Q: What is the target, and where is its binding site?

A: It is an HPr-rel-A system PqqD family protein from Alphaproteobacteria, possibly one domain of it. The site spans strands, helices and neighbouring loops. All structures and binding effects here are computed guesses, not measurements.

Q: The binder is a nanobody, numbered sequentially along its chain.

The target sequence is: MLRQAQHERGGGGRYVAAAADTLRIAPLDTLTAIYHRASGITHIVDSPVPELLEALSEPRSLSDLLGQLATDYDLTDADPAALTERLAELEAAGLVSRV

The starting binder is: EVQLLESGGGEVQPGGSLRLSCAASGFTFSRRSMSWYRQAPGKQREWVSTIGVLGIPTYAESVKGRFTISRDNAKNTLYLQMSSLRAEDTAVYYCATTGTDSIIIVVAGYGYWGQGTLVTVKP

Predicted starting complex, target first:
Amino acid sequence: MLRQAQHERGGGGRYVAAAADTLRIAPLDTLTAIYHRASGITHIVDSPVPELLEALSEPRSLSDLLGQLATDYDLTDADPAALTERLAELEAAGLVSRV
Amino acid sequence: EVQLLESGGGEVQPGGSLRLSCAASGFTFSRRSMSWYRQAPGKQREWVSTIGVLGIPTYAESVKGRFTISRDNAKNTLYLQMSSLRAEDTAVYYCATTGTDSIIIVVAGYGYWGQGTLVTVKP
Repeated sequence: MLRQAQHERGGGGRYVAAAADTLRIAPLDTLTAIYHRASGITHIVDSPVPELLEALSEPRSLSDLLGQLATDYDLTDADPAALTERLAELEAAGLVSRV
Repeated sequence: EVQLLESGGGEVQPGGSLRLSCAASGFTFSRRSMSWYRQAPGKQREWVSTIGVLGIPTYAESVKGRFTISRDNAKNTLYLQMSSLRAEDTAVYYCATTGTDSIIIVVAGYGYWGQGTLVTVKP
């Protein structure tokens, strides 16, 4: 049984990247190739996918993730709606999960 | 129809600065990653910098610390601020984008390109 996700504030809204040992990552020119062993699919991805996967090595709520990215990359106008849409895209591809 | 129009190129002394602009139309600018590439005479086109849909920039090692990419989504404009220019930065600079609003790109990569703007750093 998982540790009960304490609803510290972002309970059912937390995101996490696929486990690092399930991913094979290689540069492909200016893009990144990610082989996801669990799905058997290779994805060709652009920024901000590598950055998102790194930040989601631990579960994070949308607001915590946005704050982390804004701090790490000095973003002043980060758009929560844009982030939500990109997370949904990664979730559909199996690279990110809800917890 | 995707259109990308670069401007701001010119001649500059070593150590000088230039700011390139790329006006974009025909797609939802804020939903696409944008990149700068350059091509020196007789060389293959090389990647310079990319700025993603969340505004996170990345740079080729040869330009880190000297070039700054930015975007203004309200004006549909991509910028490249170049500083500490060197002779090896002489090239035609191209603005580029992908053919999709997705950050998971199937095969094609950066398929849309502007006409380029020439940057000449005098010896």

Does Ile105Leu + Gly109Glu, in CDR3, compromise recognition of the target?

A: Neither old residue has reliable contacts, since the starting binder cannot be placed confidently. Predicted recognition improves greatly, making this candidate the incumbent. Leu105 rests against target Leu31 and pairs backbones with target Ile44, while Glu109 only grazes that leucine. Leu105 may help CDR3 lie along the strand, though neither mutation is isolated.

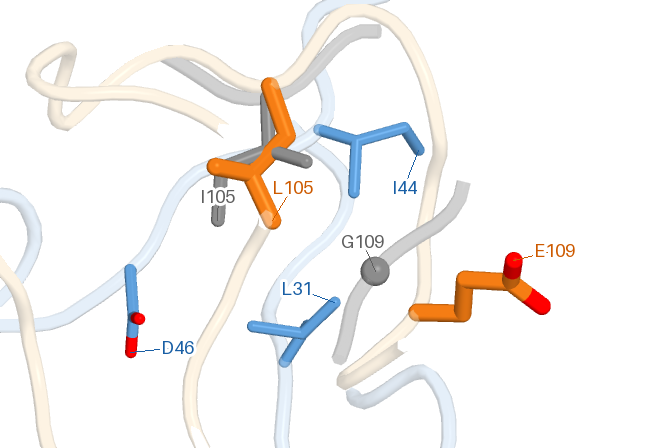
Ile105Leu + Gly109Glu, old side chains gray and new orange, with target Leu31, Ile44 and Asp46 in blue. The close-ups each come from a single predicted structure, whose polar contacts are dashed; a bond that most other predictions lack is treated as absent in the text.

Q: Binder Ser33 hydrogen-bonds to target Asp46, and Ile104 lies against target Leu90. Would Ser33Gln + Ile104Leu disrupt binding?

A: Yes, predicted binding is badly disrupted, with no dependable pose. The longer glutamine may fit poorly beside that aspartate.

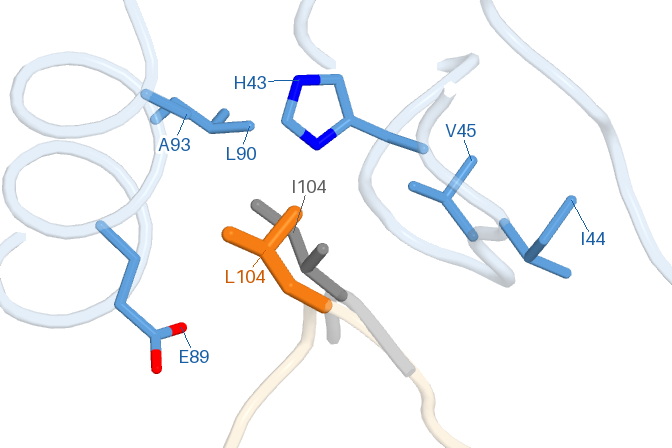
Ile104Leu with target His43, Val45, Glu89 and Leu90.

Q: Binder Ser102 hydrogen-bonds to target Glu89, and Ala108 sits against target Ile44. Could Ser102Asn + Ala108Leu boost binding?

A: No, it reduces modelled binding. Asn102 only brushes target Arg86 and Glu89, and Leu108 finds no lasting partner. Binder Ile103 also loses target Leu90, and Tyr110 its bond to target Asp46. The larger side chains may unsettle CDR3.

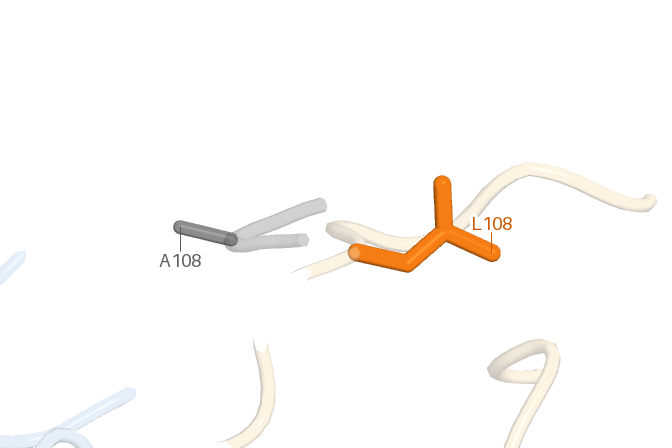
Ala108Leu, with the old binder overlaid on the new pose.

Q: Binder Ile103 pairs backbones with target Asp46 and nestles among target Pro48, Val49, Arg86 and Leu90. Gly52 and Glu109 skim target Ser47 and Leu31, respectively. How does Gly52Arg + Ile103Tyr + Glu109Met affect the bound state?

A: The computed complex is strongly destabilised and has no clear arrangement. Arginine or tyrosine could crowd this part of the interface.

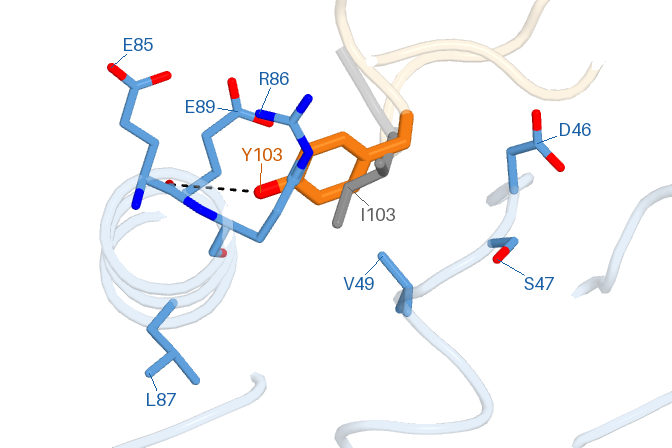
Ile103Tyr with target Asp46, Val49, Arg86 and Glu89.

Q: Binder Asp101 has a backbone hydrogen bond to target Arg86, and Ala108 meets target Ile44. What would you expect from Asp101Ser + Ala108Asp?

A: Expect weaker binding. Ser101 keeps the bond, but Asp108 makes no stable contact. A charged group probably suits that hydrophobic isoleucine less than alanine's methyl does.

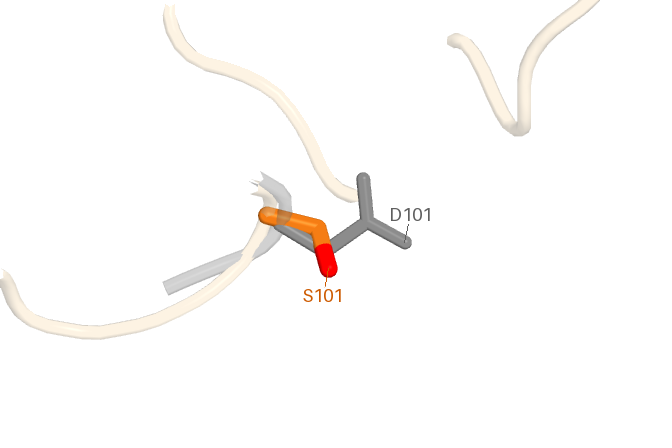
Asp101Ser, with no target residue near enough to draw.

Q: Binder Ser33 bonds to target Asp46, while Ile103 covers the patch around target Val49 and Leu90. Does Ser33Lys + Ile103Ala improve binding?

A: No, predicted binding is far worse, and the placement becomes uncertain. Lysine may be too long despite its complementary charge, and alanine may give up packing with nothing in return.

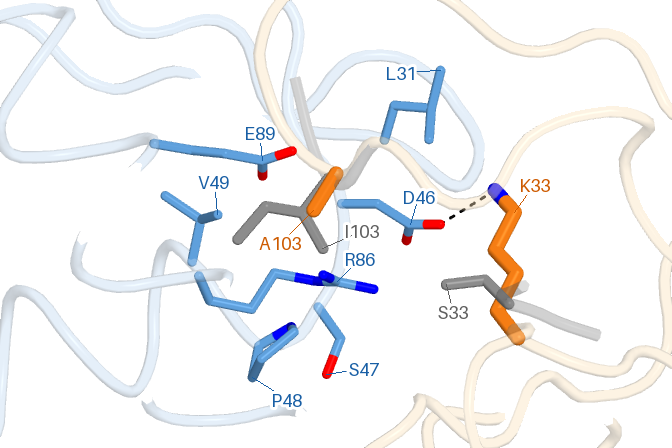
Ser33Lys + Ile103Ala with target Asp46, Pro48, Val49 and Arg86.

Q: Binder Ser33 and Tyr110 both hydrogen-bond to target Asp46, and the tyrosine also leans on it. Does Ser33Asn + Tyr110His compromise recognition?

A: Yes, modelled recognition is compromised. Asn33 keeps its bond and adds one to the backbone of target Ser47, but His110 disengages. Binder Ile104 gains target Val45 and Glu89, while Ile103 loses target Leu90. The lost tyrosine contacts may outweigh the gains.

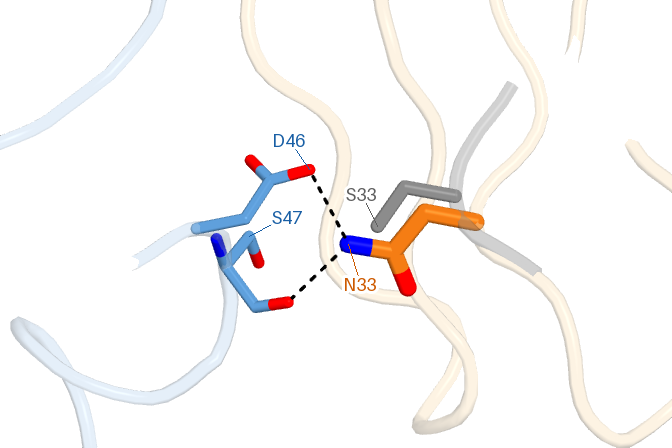
Ser33Asn with target Asp46 and Ser47.

Q: Binder Arg31 forms a salt bridge with target Glu85 but lies near the like-charged target Arg86, to which Asp101 has a backbone bond. Would Arg31Tyr + Asp101His disrupt binding?

A: Yes, severely in the prediction, which finds no convincing pose. Losing the salt bridge plausibly costs more than easing the repulsion saves, although histidine may contribute.

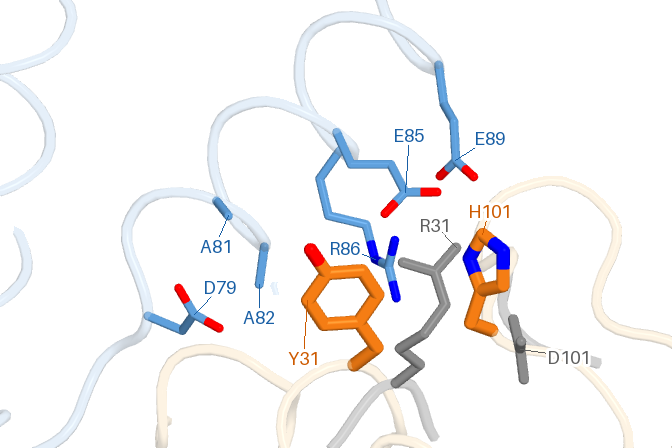
Arg31Tyr + Asp101His with target Glu85, Arg86 and Glu89.

Q: Binder Ser102 and Tyr110 hydrogen-bond to target Glu89 and Asp46, respectively. Could Ser102Asp + Tyr110Trp boost binding?

A: No, expected binding falls sharply, and the binder has no reliable position. Aspartate may repel the glutamate, and tryptophan adds bulk while removing tyrosine's hydroxyl.

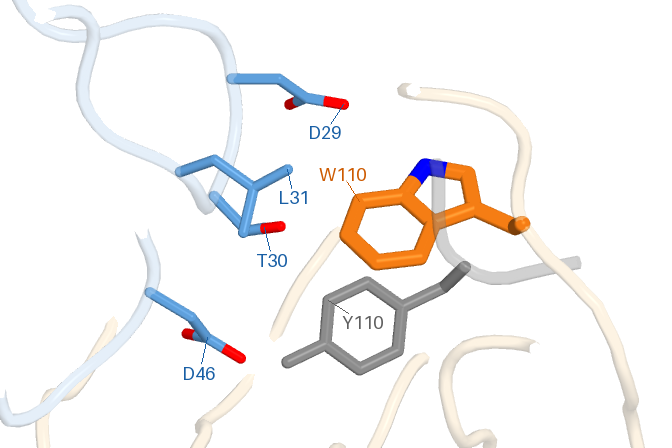
Tyr110Trp with target Thr30, Leu31 and Asp46.

Q: Binder Ile104 touches target Leu90, while Val106 has no regular partner. How would you characterise the impact of Ile104Leu + Val106Asn?

A: The modelled bound state is stabilised, and this becomes the incumbent. Leu104 lies against target His43, while Asn106 remains unengaged. Binder Asp101 loses its bond to target Arg86, and Ile103 loses its pairing with target Asp46 and its packing against Pro48. These contacts do not readily explain the gain.

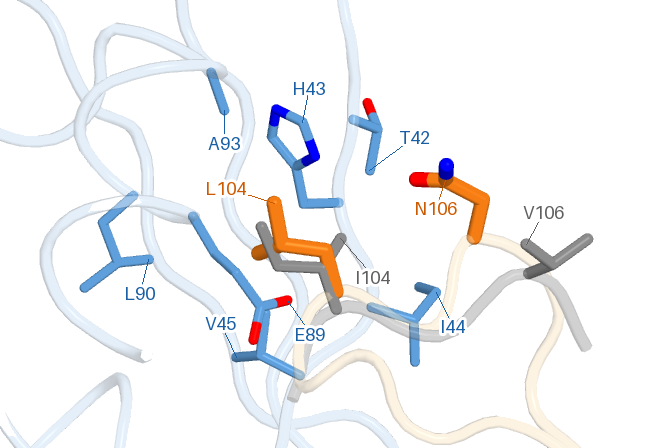
Ile104Leu + Val106Asn with target His43, Ile44 and Leu90.

Q: Binder Pro57 has no consistent contact, and Ala108 grazes target Leu31 and Ile44. Ile103 touches target Val49, Arg86 and Leu90, with a backbone bond to Glu89. What would you expect from Pro57Lys + Ile103Asp + Ala108Gly?

A: Expect stronger binding, so this is the new incumbent. The pose shifts: Lys57 lies against target Asp74 and pairs backbones with it, Asp103 holds no contact, and Gly108 keeps the light touches. Binder Leu54 gains target Ala78, and Leu104 trades target His43 for Arg86 and Glu89. Binder Ser102 loses its bond to target Glu89, and Leu105 its packing against target Ile44. Replacing proline frees a backbone NH, which may help CDR2 engage, but no single mutation can take the credit.

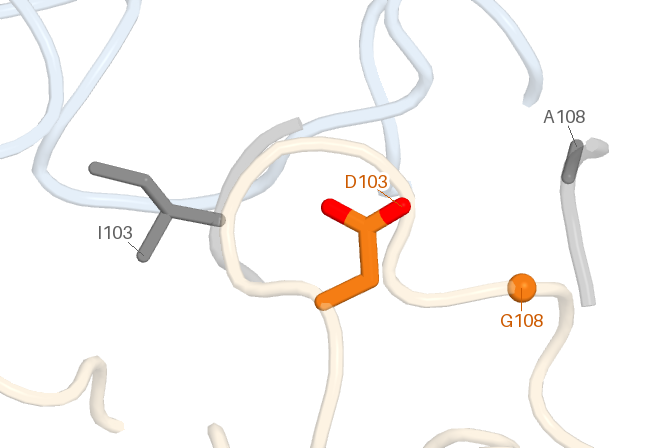
Ile103Asp + Ala108Gly, with the old binder overlaid on the new pose.

Q: Binder Leu104 now meets target Arg86 and Glu89. Val107 sits among target Leu31, Val45 and Asp46, pairing backbones with Ile44. Does Leu104Ile + Val107Leu improve binding?

A: No, computed binding is much worse, without a trustworthy pose. Leucine may overfill valine's niche and strain the backbone pairing, though altered branching at 104 could also matter.

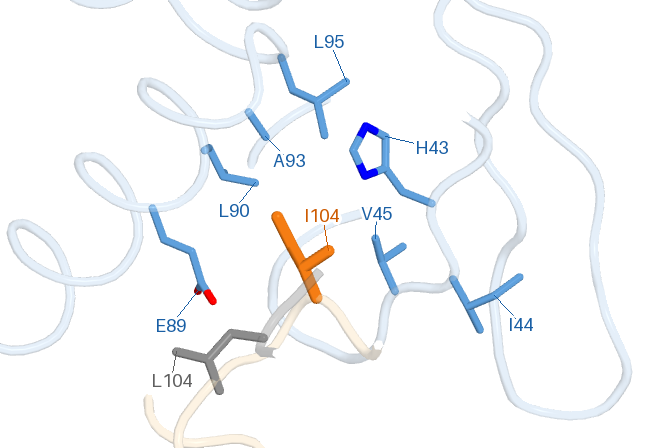
Leu104Ile with target His43, Glu89, Leu90 and Ala93.

Q: Binder Thr98 brushes target Leu31 and Asp46, both also contacted by Val107. Does Thr98Ser + Val107Leu compromise recognition?

A: Yes, predicted recognition suffers greatly, and the pose is again unresolved. Val107Leu appears in both candidates, which suggests a tight size limit without proving one.

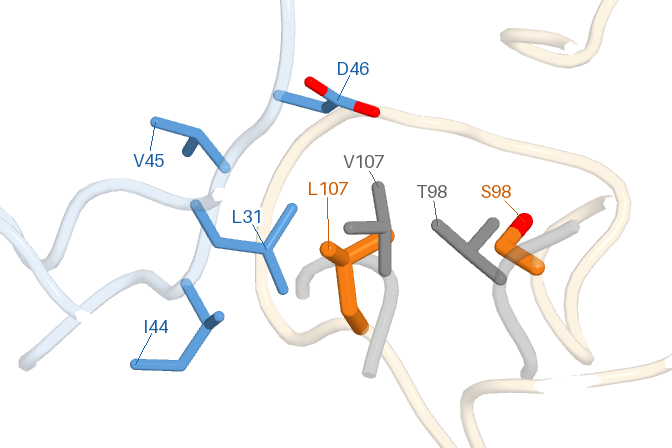
Thr98Ser + Val107Leu with target Leu31, Ile44, Val45 and Asp46.

Q: Binder Val53 skims target Ser47, Pro48 and Arg86, while Lys57 holds target Asp74. Would Val53Ser + Lys57Glu disrupt binding?

A: No, modelled binding looks about the same, and the incumbent stays. Ser53 keeps the faint contacts, but Glu57 lets go and Leu54 loses target Ala78. Binder Ser33 gains a bond to the backbone of target Ser47, and Leu105 reaches target Leu95, perhaps compensating.

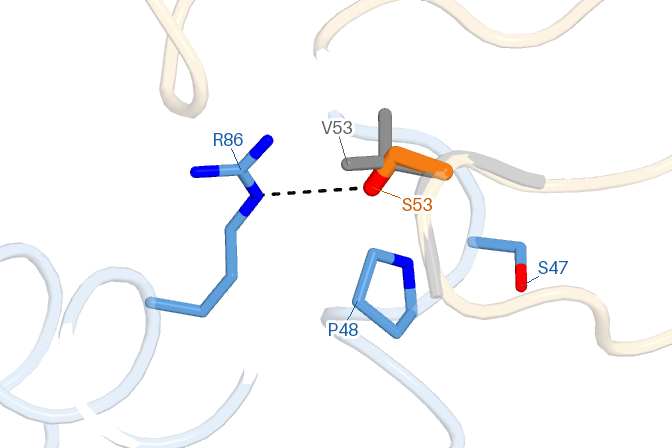
Val53Ser with target Ser47, Pro48 and Arg86.

Q: Binder Leu105 rests on target His43, with a backbone bond to it, and Val107 fills the niche by target Val45. Both pair backbones with target Ile44. Could Leu105Ile + Val107Glu boost binding?

A: No, it reduces predicted binding. In a shifted pose, Ile105 keeps the pairing and meets target Leu31 and Asp46, while Glu107 loses its hold. Binder Asp101 and Asp103 gain contacts, but Leu54 and Lys57 release target Ala78 and Asp74. Glutamate probably suits the largely hydrophobic niche poorly.

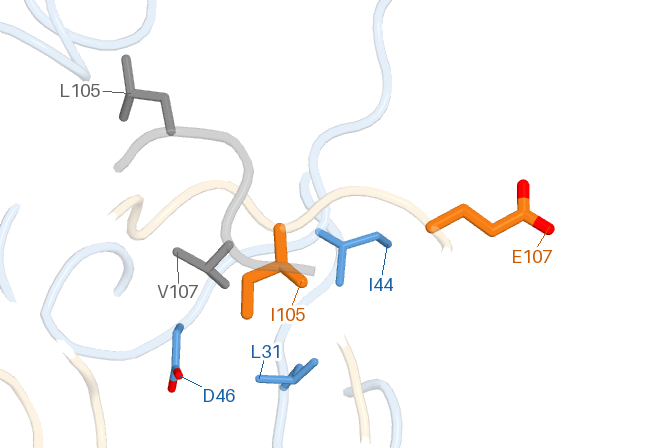
Leu105Ile + Val107Glu with target Leu31, Ile44 and Asp46, the old binder overlaid on the new pose.

Q: Binder Ser33 presses against and bonds to target Asp46, and Leu105 engages target His43 and Ile44. How does Ser33Ile + Leu105Lys affect the bound state?

A: It is greatly destabilised in the model, with no settled placement. Isoleucine cannot supply serine's hydrogen bond, and lysine may pack less well than leucine.

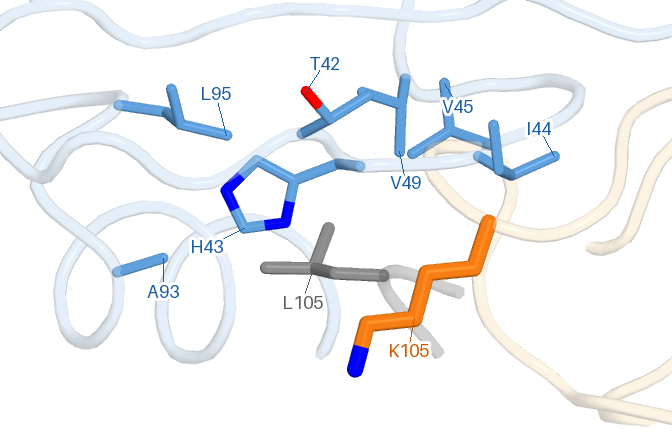
Leu105Lys overlaid on the earlier pose, with target His43, Ile44 and Leu95.

Q: Binder Gly55 lightly touches target Asp74 and Leu75, and Ser33 holds target Asp46. Does Ser33Thr + Gly55Ile improve binding?

A: No, predicted binding is far worse, leaving no credible pose. Threonine keeps a hydroxyl, but its methyl may crowd the aspartate, while isoleucine may distort a CDR2 turn that suits glycine.

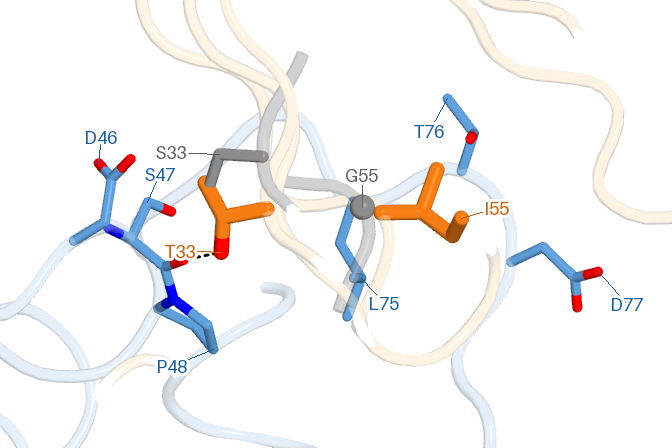
Ser33Thr + Gly55Ile with target Asp46, Pro48 and Leu75.

Q: Which design is best overall?

A: The incumbent carrying Pro57Lys + Ile103Asp + Ile104Leu + Ile105Leu + Val106Asn + Ala108Gly + Gly109Glu. It is predicted to bind far better than the start, with a confidently modelled interface.

Its sequence is: EVQLLESGGGEVQPGGSLRLSCAASGFTFSRRSMSWYRQAPGKQREWVSTIGVLGIKTYAESVKGRFTISRDNAKNTLYLQMSSLRAEDTAVYYCATTGTDSDLLNVGEYGYWGQGTLVTVKP

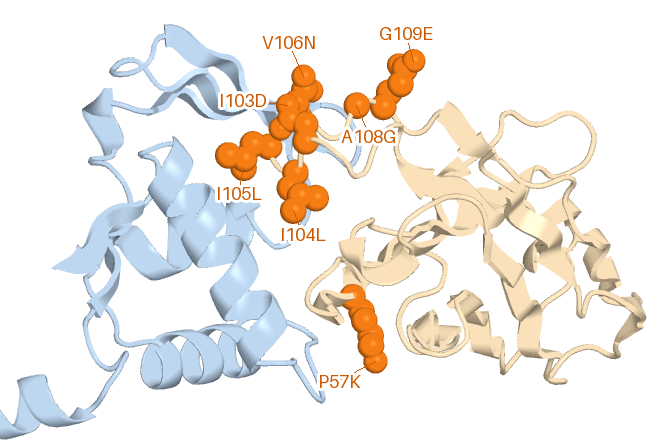
The final complex, target pale blue and binder pale orange, with side chains that differ from the start as orange spheres.

Q: What does this target want from a binder?

A: The predictions favor a CDR3 whose backbone pairs with target Ile44 through Leu105, Asn106 and Val107. Compact, hydrophobic Val107 fits by target Leu31 and Val45, with Tyr110 also covering that leucine. Binder Leu105 rests on target His43, and Leu104 on target Arg86 and Glu89.

In CDR2, they favor hydrophobic Leu54 and Ile56 around target Leu75, while the contact from Lys57 seems dispensable. Framework Trp47 meets target Thr30. CDR1 supplies small, polar Ser33 for target Asp46 and positive Arg31 for target Glu85.

They disfavor extra bulk at binder positions 33, 52, 55 and 107, charge at 105 or 107, and loss of Arg31 or Tyr110. Because every candidate combines mutations, each of these preferences remains an inference.